# Mutations in a minibinder against a MarR-type protein

An arginine on a loop stands out at the binding site of this HTH marR-type domain-containing protein. Beside it lie a lysine on a strand and a helix whose exposed face runs from hydrophobic to charged. All structures and effects described here are predictions from computation, and none has been checked by experiment.

Target: MPAQLSPTEALGLWHRVSTAQVIDDQPDLTLRQTAILLQIYLVPPPHTVRGLAAMLGVTKPVITRALDSLGALGLVDRVRDERDRRNVVIKRTVAGALYLEKFGDLIIDQARKI

Starting binder: MSEEEEFEELAERLRDRYFGDEPDVLEDISEYARKVDGLEAIEKLIELADGAKSPHEARKKILEYAVELQKRARQ

This is the structural model for those sequences.
């Protein structure tokens, strides 16, 4: 069965999730950074700068800047493809996996309150 | 069974149950475990997983401890 949320409940959920992240002093990820992170962890690898750029409809430098930020937070790693040094493959990390487990829990917890 | 064989068996159990679509994450956890306490570290991960009330809770407990292992491995 699909989720049964009214439009008001859907906005209320997002308001609660967003507010909870601010209160919990989570890293302030941009929407682009969040979308990239979720793509990397929810969709089967491999993940590349090219693939992420195509998925979001943005340029490769935009993706690279987002990955720099996510990498500085330890949420992703980048590894060069040994066969094609121009190709960067995005690797999941333990810290990134944990971050998203906690994010999923937060969403679930807030969903129970609506 | 040798310690290495036991380690690999326990690591494979964690992989199959909790990290089947994330082999890279389990490989990193295994690397940290080997660098810190080897078999003792991976046995702790199994204990945490077995004590959890759901697969989701088990995976989270494993990842929490793996962050601890990663920090210790960097020392």

In the starting model, binder Val25, Ile29, Leu63 and Glu64 cover the target's hydrophobic patch of Val94, Ala97 and Leu98. On one side, binder Asp21, Glu22, Asp24 and Asp28 meet target Lys91 and Arg92. On the other, binder His56, Arg59 and Lys60 face target Glu101 and Asp105. Each step mutates the parent, meaning the best design so far, and is compared with it.

## Step 1: I46V/H56S/K61R

I46V/H56S/K61R is predicted to leave binding about the same. Ser56 keeps the histidine's hydrogen bonds to target Glu101 and Asp105 without its packing, suggesting that the ring is dispensable. Positions 46 and 61 make no lasting contact. Elsewhere, binder Glu22 loses its salt bridge to target Arg92, and binder Asp24 leaves target Lys91. The starting design remains the parent.

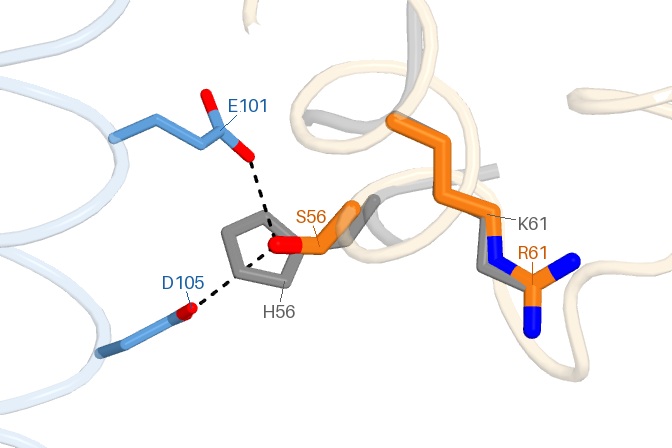
H56S and K61R, with old side chains in gray, new ones in orange, and target Glu101 and Asp105 in blue. Throughout, dashed lines are the polar contacts of just the one model drawn; some don't hold up in repeat predictions, and the text doesn't count them.

## Step 2: K44R/P55K

Predicted binding is essentially unchanged by K44R/P55K, and the parent stays. Neither position 44 in helix 3 nor position 55 in helix 4 steadily touches the target before or after, which probably explains the tolerance.

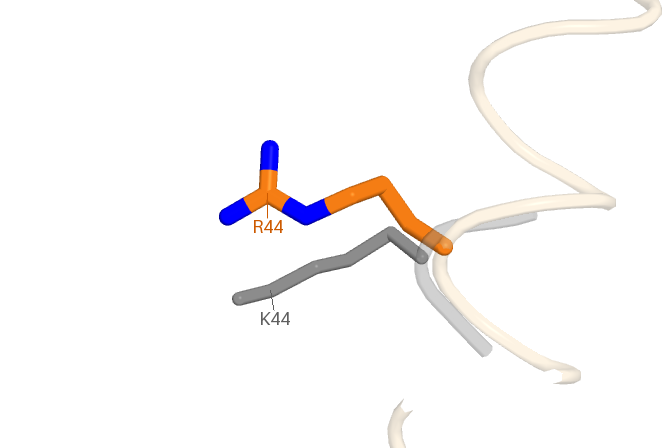
K44R, with no target residue near enough to draw.

## Step 3: D21L/E64L

D21L/E64L is predicted to impair binding and is dropped. In the binder's loop, Leu21 loses the backbone hydrogen bond that aspartate makes with target Arg92. Leu64 rests against target Leu98 as glutamate does, so its added hydrophobicity brings no new partner. The loop is the likelier cause, although the mutations are not separated.

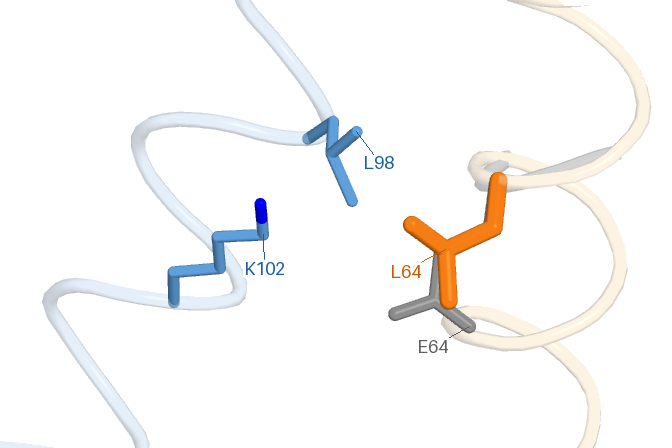
E64L beside target Leu98 and Lys102.

## Step 4: R59H/L63V/E64L

R59H/L63V/E64L is predicted to impair binding severely. The mutant cannot be placed reliably on the target, so only the parent's contacts offer clues. Histidine, shorter and mostly neutral, is unlikely to reproduce the salt bridge from binder Arg59 to target Glu101, and valine has less reach than Leu63 into the hydrophobic patch. The parent is retained.

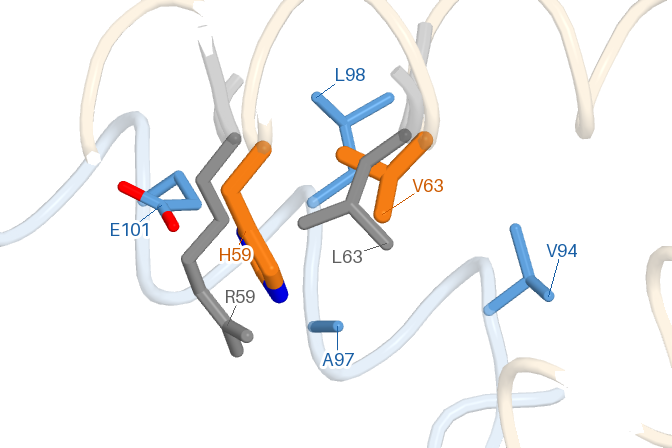
L63V and R59H with target Val94, Ala97, Leu98 and Glu101.

## Step 5: D24N/R59Q

A large impairment of binding is predicted for D24N/R59Q, which is discarded. Asn24 still lies against target Lys91, whereas Gln59 offers target Glu101 only a hydrogen bond in place of arginine's packing and salt bridge. This points to a need for length and positive charge at 59, though the charge lost at 24 may contribute.

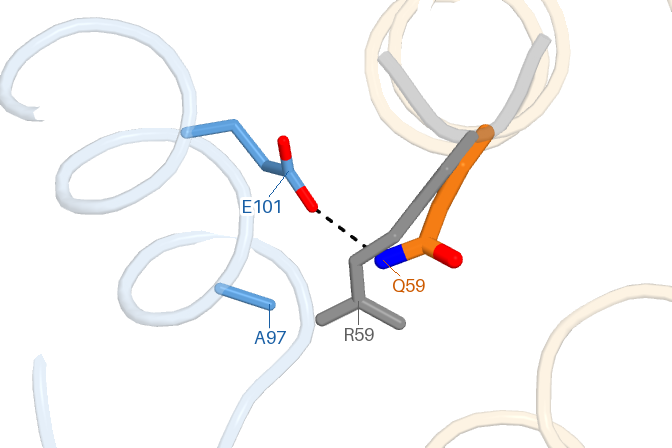
R59Q near target Ala97 and Glu101.

## Step 6: V25R/R59G/L63F

V25R/R59G/L63F is predicted to impair binding sharply, leaving the parent in place. No dependable complex emerges. Arg25 puts a positive charge where valine contacts target Arg92 and Val94, Gly59 removes the side chain paired with target Glu101, and Phe63 brings a rigid ring to the hydrophobic patch. Any of these could be responsible.

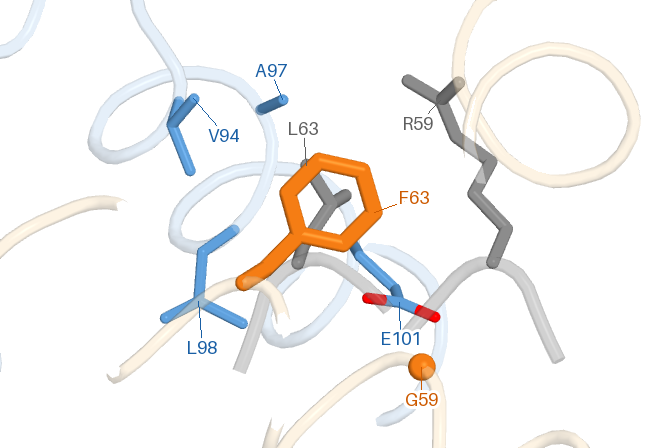
L63F and R59G with target Val94, Ala97, Leu98 and Glu101.

## Step 7: K60H/L63V

With K60H/L63V, predicted binding is greatly impaired, and the pair is not kept. The binder's placement becomes uncertain. His60 probably forfeits lysine's salt bridge to target Asp105, while the shorter, β-branched Val63 may suit both helix 4 and the hydrophobic patch less well than leucine.

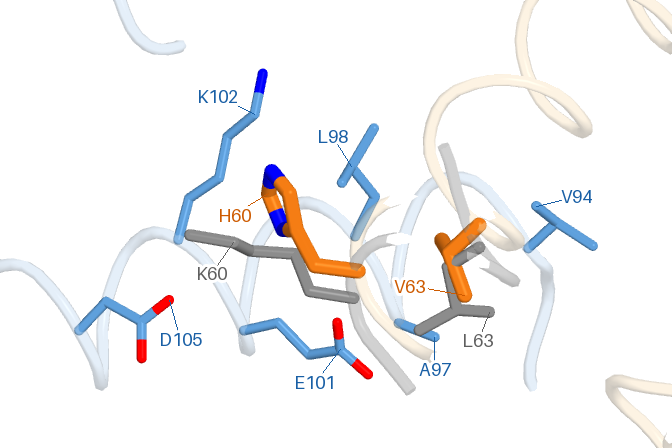
L63V and K60H facing the target helix from Val94 to Asp105.

## Step 8: D21L/D28E

D21L/D28E is predicted to impair binding strongly and is set aside. In the parent, Asp21 has a backbone hydrogen bond with target Arg92, and Asp28 pairs with target Lys91. Disturbing both may loosen the hold on this basic edge, but the mutant gives no trustworthy structure to confirm it.

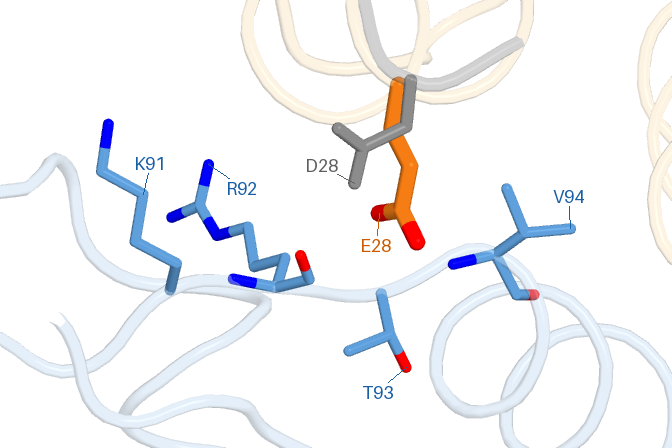
D28E beside target Lys91, Arg92, Thr93 and Val94.

## Step 9: E22Q/H56N/L63V

E22Q/H56N/L63V is predicted to impair binding heavily, so the parent stands. The mutations neutralize the partner of target Arg92, alter the residue bonded to target Glu101 and Asp105, and shorten the side chain on the hydrophobic patch. The new contacts are unresolved. Every design with Val63 fares badly, which casts suspicion on it without isolating it.

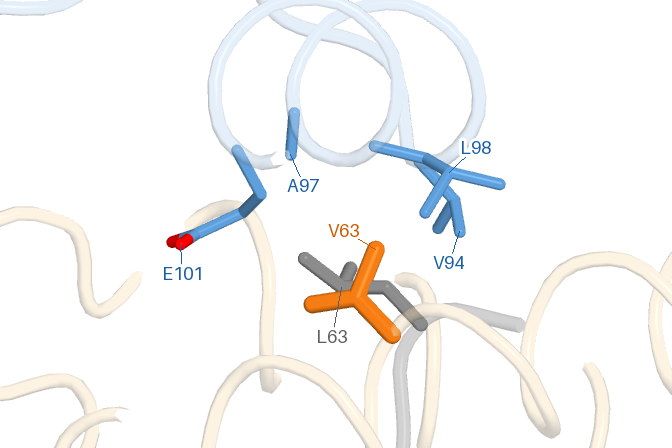
L63V with target Val94, Ala97, Leu98 and Glu101.

## Step 10: L63Y/V67L

Little change in binding is predicted for L63Y/V67L. Tyr63 preserves leucine's contacts with target Val94, Ala97 and Leu98 and extends to Glu101. Leu67 settles against target Val94 and Ala95, which valine only grazes, and binder Lys60 reaches target Leu98. However, binder Glu57 approaches the like-charged target Asp105, and binder Asp24 leaves target Lys91. Gains and losses may cancel, and the parent is unchanged.

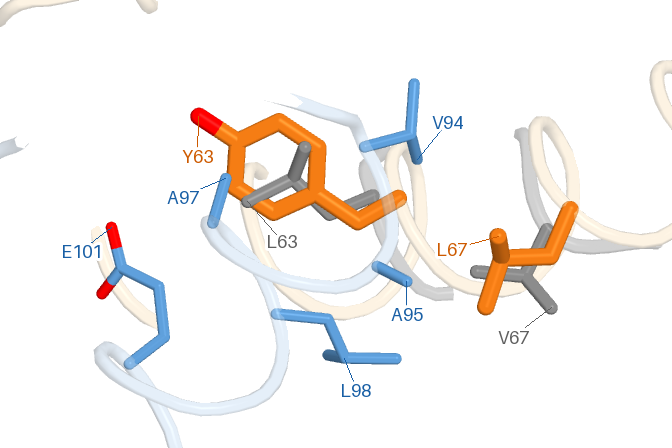
L63Y and V67L with target Val94, Ala95, Ala97, Leu98 and Glu101.

## Step 11: H56Y/L63Y

H56Y/L63Y is predicted to impair binding drastically and is dropped. No reliable arrangement is found. Since Tyr63 is tolerated in step 10, a bulky Tyr56 may fit poorly where histidine bonds to target Glu101 and Asp105. Alternatively, Tyr63 may depend on having Leu67 beside it in the binder.

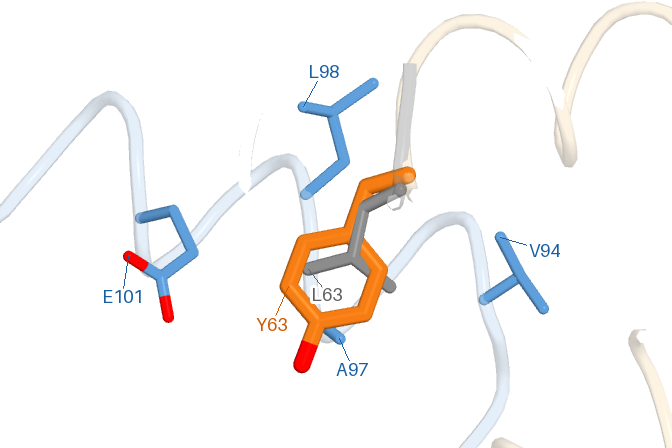
L63Y with target Val94, Ala97, Leu98 and Glu101.

## Step 12: E22Q/D28E

E22Q/D28E is predicted to improve binding and becomes the parent. Gln22 trades the salt bridge with target Arg92 for a hydrogen bond to the backbone of target Tyr41; an amide, unlike a carboxylate, can donate such a bond. Binder Asp24 moves from target Lys91 to pair with Arg92. Binder Val25 shifts from target Val94 to Ala97, and binder Ile29 also loses its packing on Val94.

The longer Glu28 gives up the salt bridge to target Lys91 and lies against Val94, close to the target's like-charged Asp77. That looks unfavorable, so the gain plausibly comes from the rearrangement around Gln22.

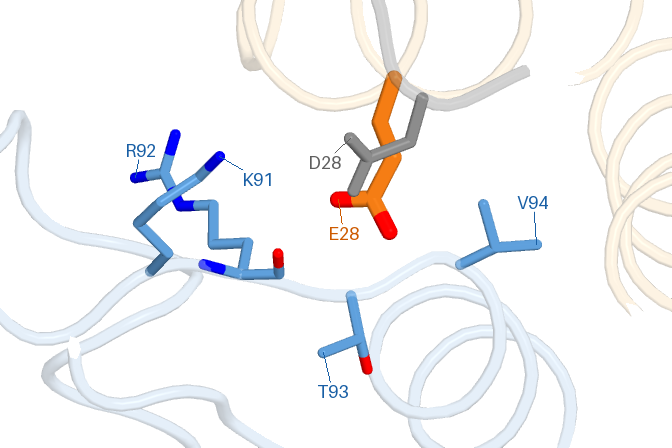
D28E with target Lys91, Arg92, Thr93 and Val94.

## Step 13: V25S/E28A/L63P

A severe impairment of binding is predicted for V25S/E28A/L63P, and none of it carries forward. The complex cannot be modelled with confidence. Ser25 and Ala28 shrink side chains that cover target Arg92, Ala97 and Val94, while proline probably distorts helix 4 where Leu63 meets target Ala97 and Leu98.

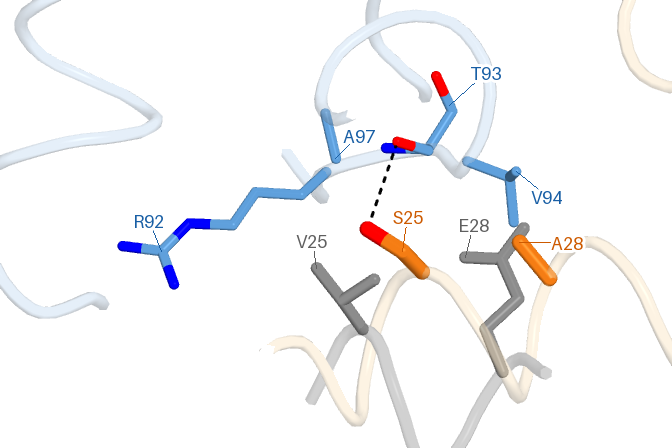
V25S and E28A near target Arg92, Thr93, Val94 and Ala97.

## Step 14: E28D/A41S/E43R

E28D/A41S/E43R is predicted to improve binding, giving a new parent. Returning to aspartate at 28 restores the salt bridge with target Lys91 and removes the close approach to target Asp77, while Gln22 is retained. Binder positions 41 and 43 in helix 3 have no stable target contact before or after. The reversion is thus the simplest explanation, though indirect effects remain possible.

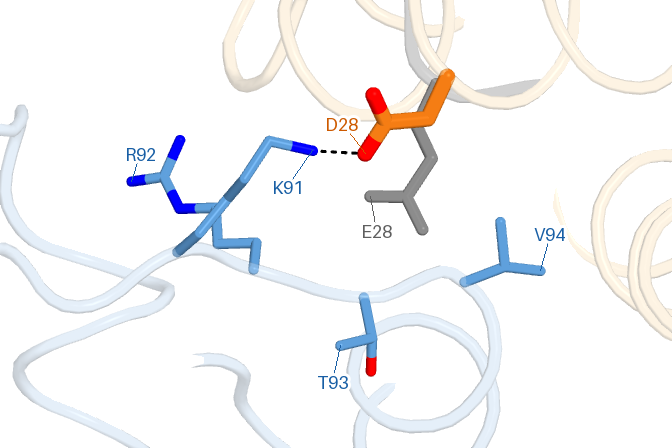
E28D with target Lys91, Arg92, Thr93 and Val94.

## Step 15: D28E/Y32L/I42A

Predicted binding is impaired by D28E/Y32L/I42A, so the parent holds. Glu28 again exchanges the salt bridge to target Lys91 for contact with Val94. Leu32 touches that valine as tyrosine does, and binder Val67 joins them, but this apparently fails to repay the lost charge pair. Binder Ala42, off the interface, might also weaken the fold.

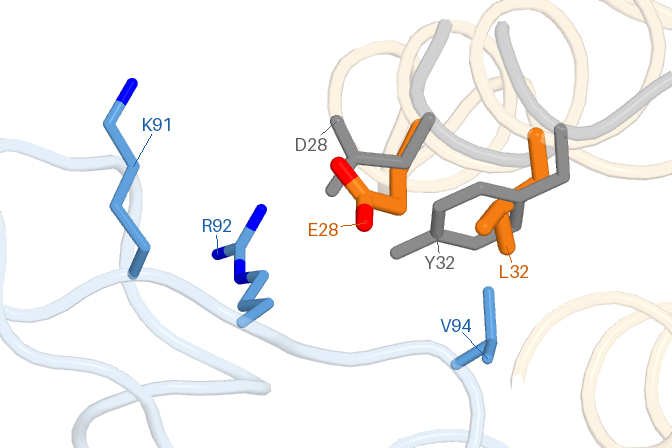
D28E and Y32L beside target Lys91, Arg92 and Val94.

## Step 16: D21W/Y32L

D21W/Y32L is predicted to impair binding greatly and is discarded. Asp21 only brushes target Arg92 in this parent, and Trp21 instead leans on target Leu42. Leu32 keeps little of tyrosine's contact with target Val94. Thinner coverage of that valine may matter, but the contacts do not fully explain so large a loss.

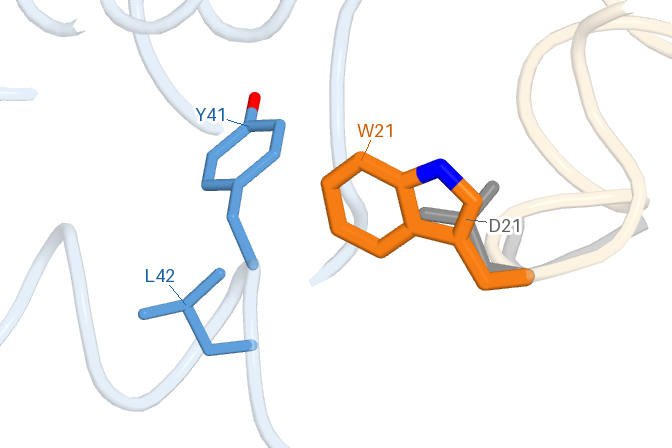
D21W near target Tyr41 and Leu42.

## Step 17: L26M/D28Q/I29M

L26M/D28Q/I29M is predicted to impair binding and is not adopted. Gln28 hydrogen bonds to the backbone of target Arg92 and Val94 and contacts Thr93. Met29 lies against target Val94, which isoleucine scarcely reaches, and position 26 stays off the interface. The salt bridge to target Lys91 is lost, however, and may be worth more than these additions.

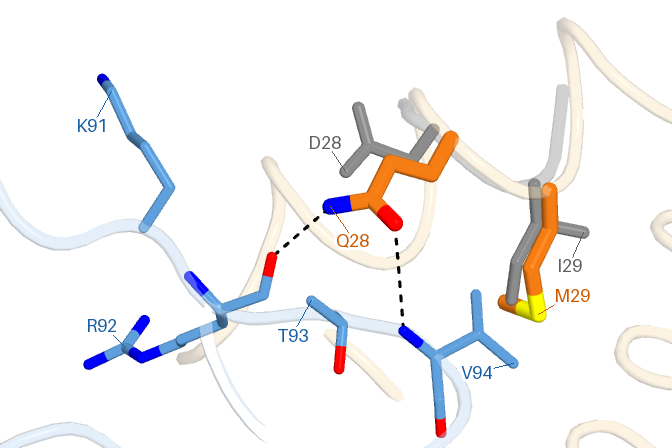
D28Q and I29M with target Lys91, Arg92, Thr93 and Val94.

## Step 18: L63F/E64N

For L63F/E64N, the prediction is strongly impaired binding, and the parent is kept. The mutant has no well-defined position on the target. Both original side chains rest on target Leu98, with Leu63 also on Ala97, so a rigid ring beside a shorter polar residue may fit this surface poorly.

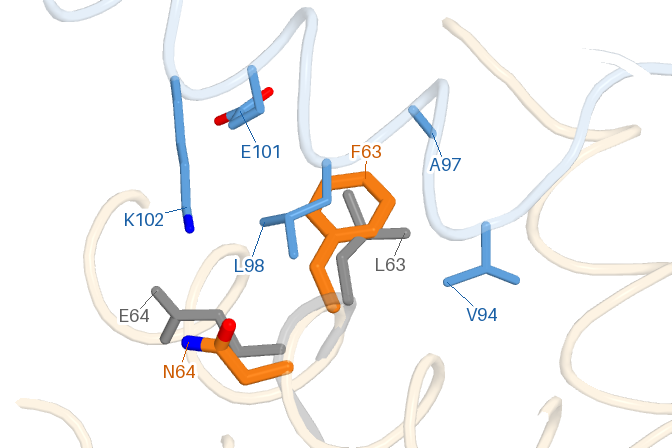
L63F and E64N with target Val94, Ala97, Leu98, Glu101 and Lys102.

## The resulting design

The best design comes from step 14 and is predicted to bind far better than the start, with a confidently modelled interface. It carries E22Q/A41S/E43R, position 28 having returned to aspartate. Of these mutations, only E22Q lies at the interface.

Final binder: MSEEEEFEELAERLRDRYFGDQPDVLEDISEYARKVDGLESIRKLIELADGAKSPHEARKKILEYAVELQKRARQ

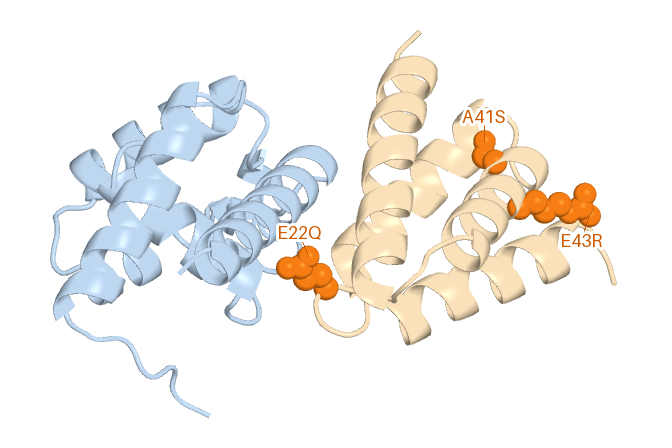
The final complex, with the target in pale blue, the binder in pale orange and side chains that differ from the start as orange spheres.

## What the target wants from a binder

The predictions favor a hydrophobic center flanked by complementary charges. At the center, binder Val25 and Leu63 cover target Ala97, Leu63 and Glu64 cover target Leu98, and Tyr32 and Ala66 cover target Val94. Leucine is the safest choice at 63, with tyrosine matching it only in the design that also has Leu67.

At the basic edge, the favored arrangement is a neutral amide at binder position 22 for the backbone of target Tyr41, with aspartates at 24 and 28 for target Arg92 and Lys91. At the acidic edge, it is the long, positive Arg59 and Lys60 for target Glu101 and Asp105, supported by a modestly sized hydrogen bonding residue, histidine or serine, at 56.

Because the mutations come in groups, these preferences are inferences. The predictions argue against removing the charges at 59 and 60, placing valine, phenylalanine or proline at 63, or putting a large hydrophobic residue at loop position 21. They also disfavor trading the salt bridge between binder Asp28 and target Lys91 for extra packing or neutral hydrogen bonds.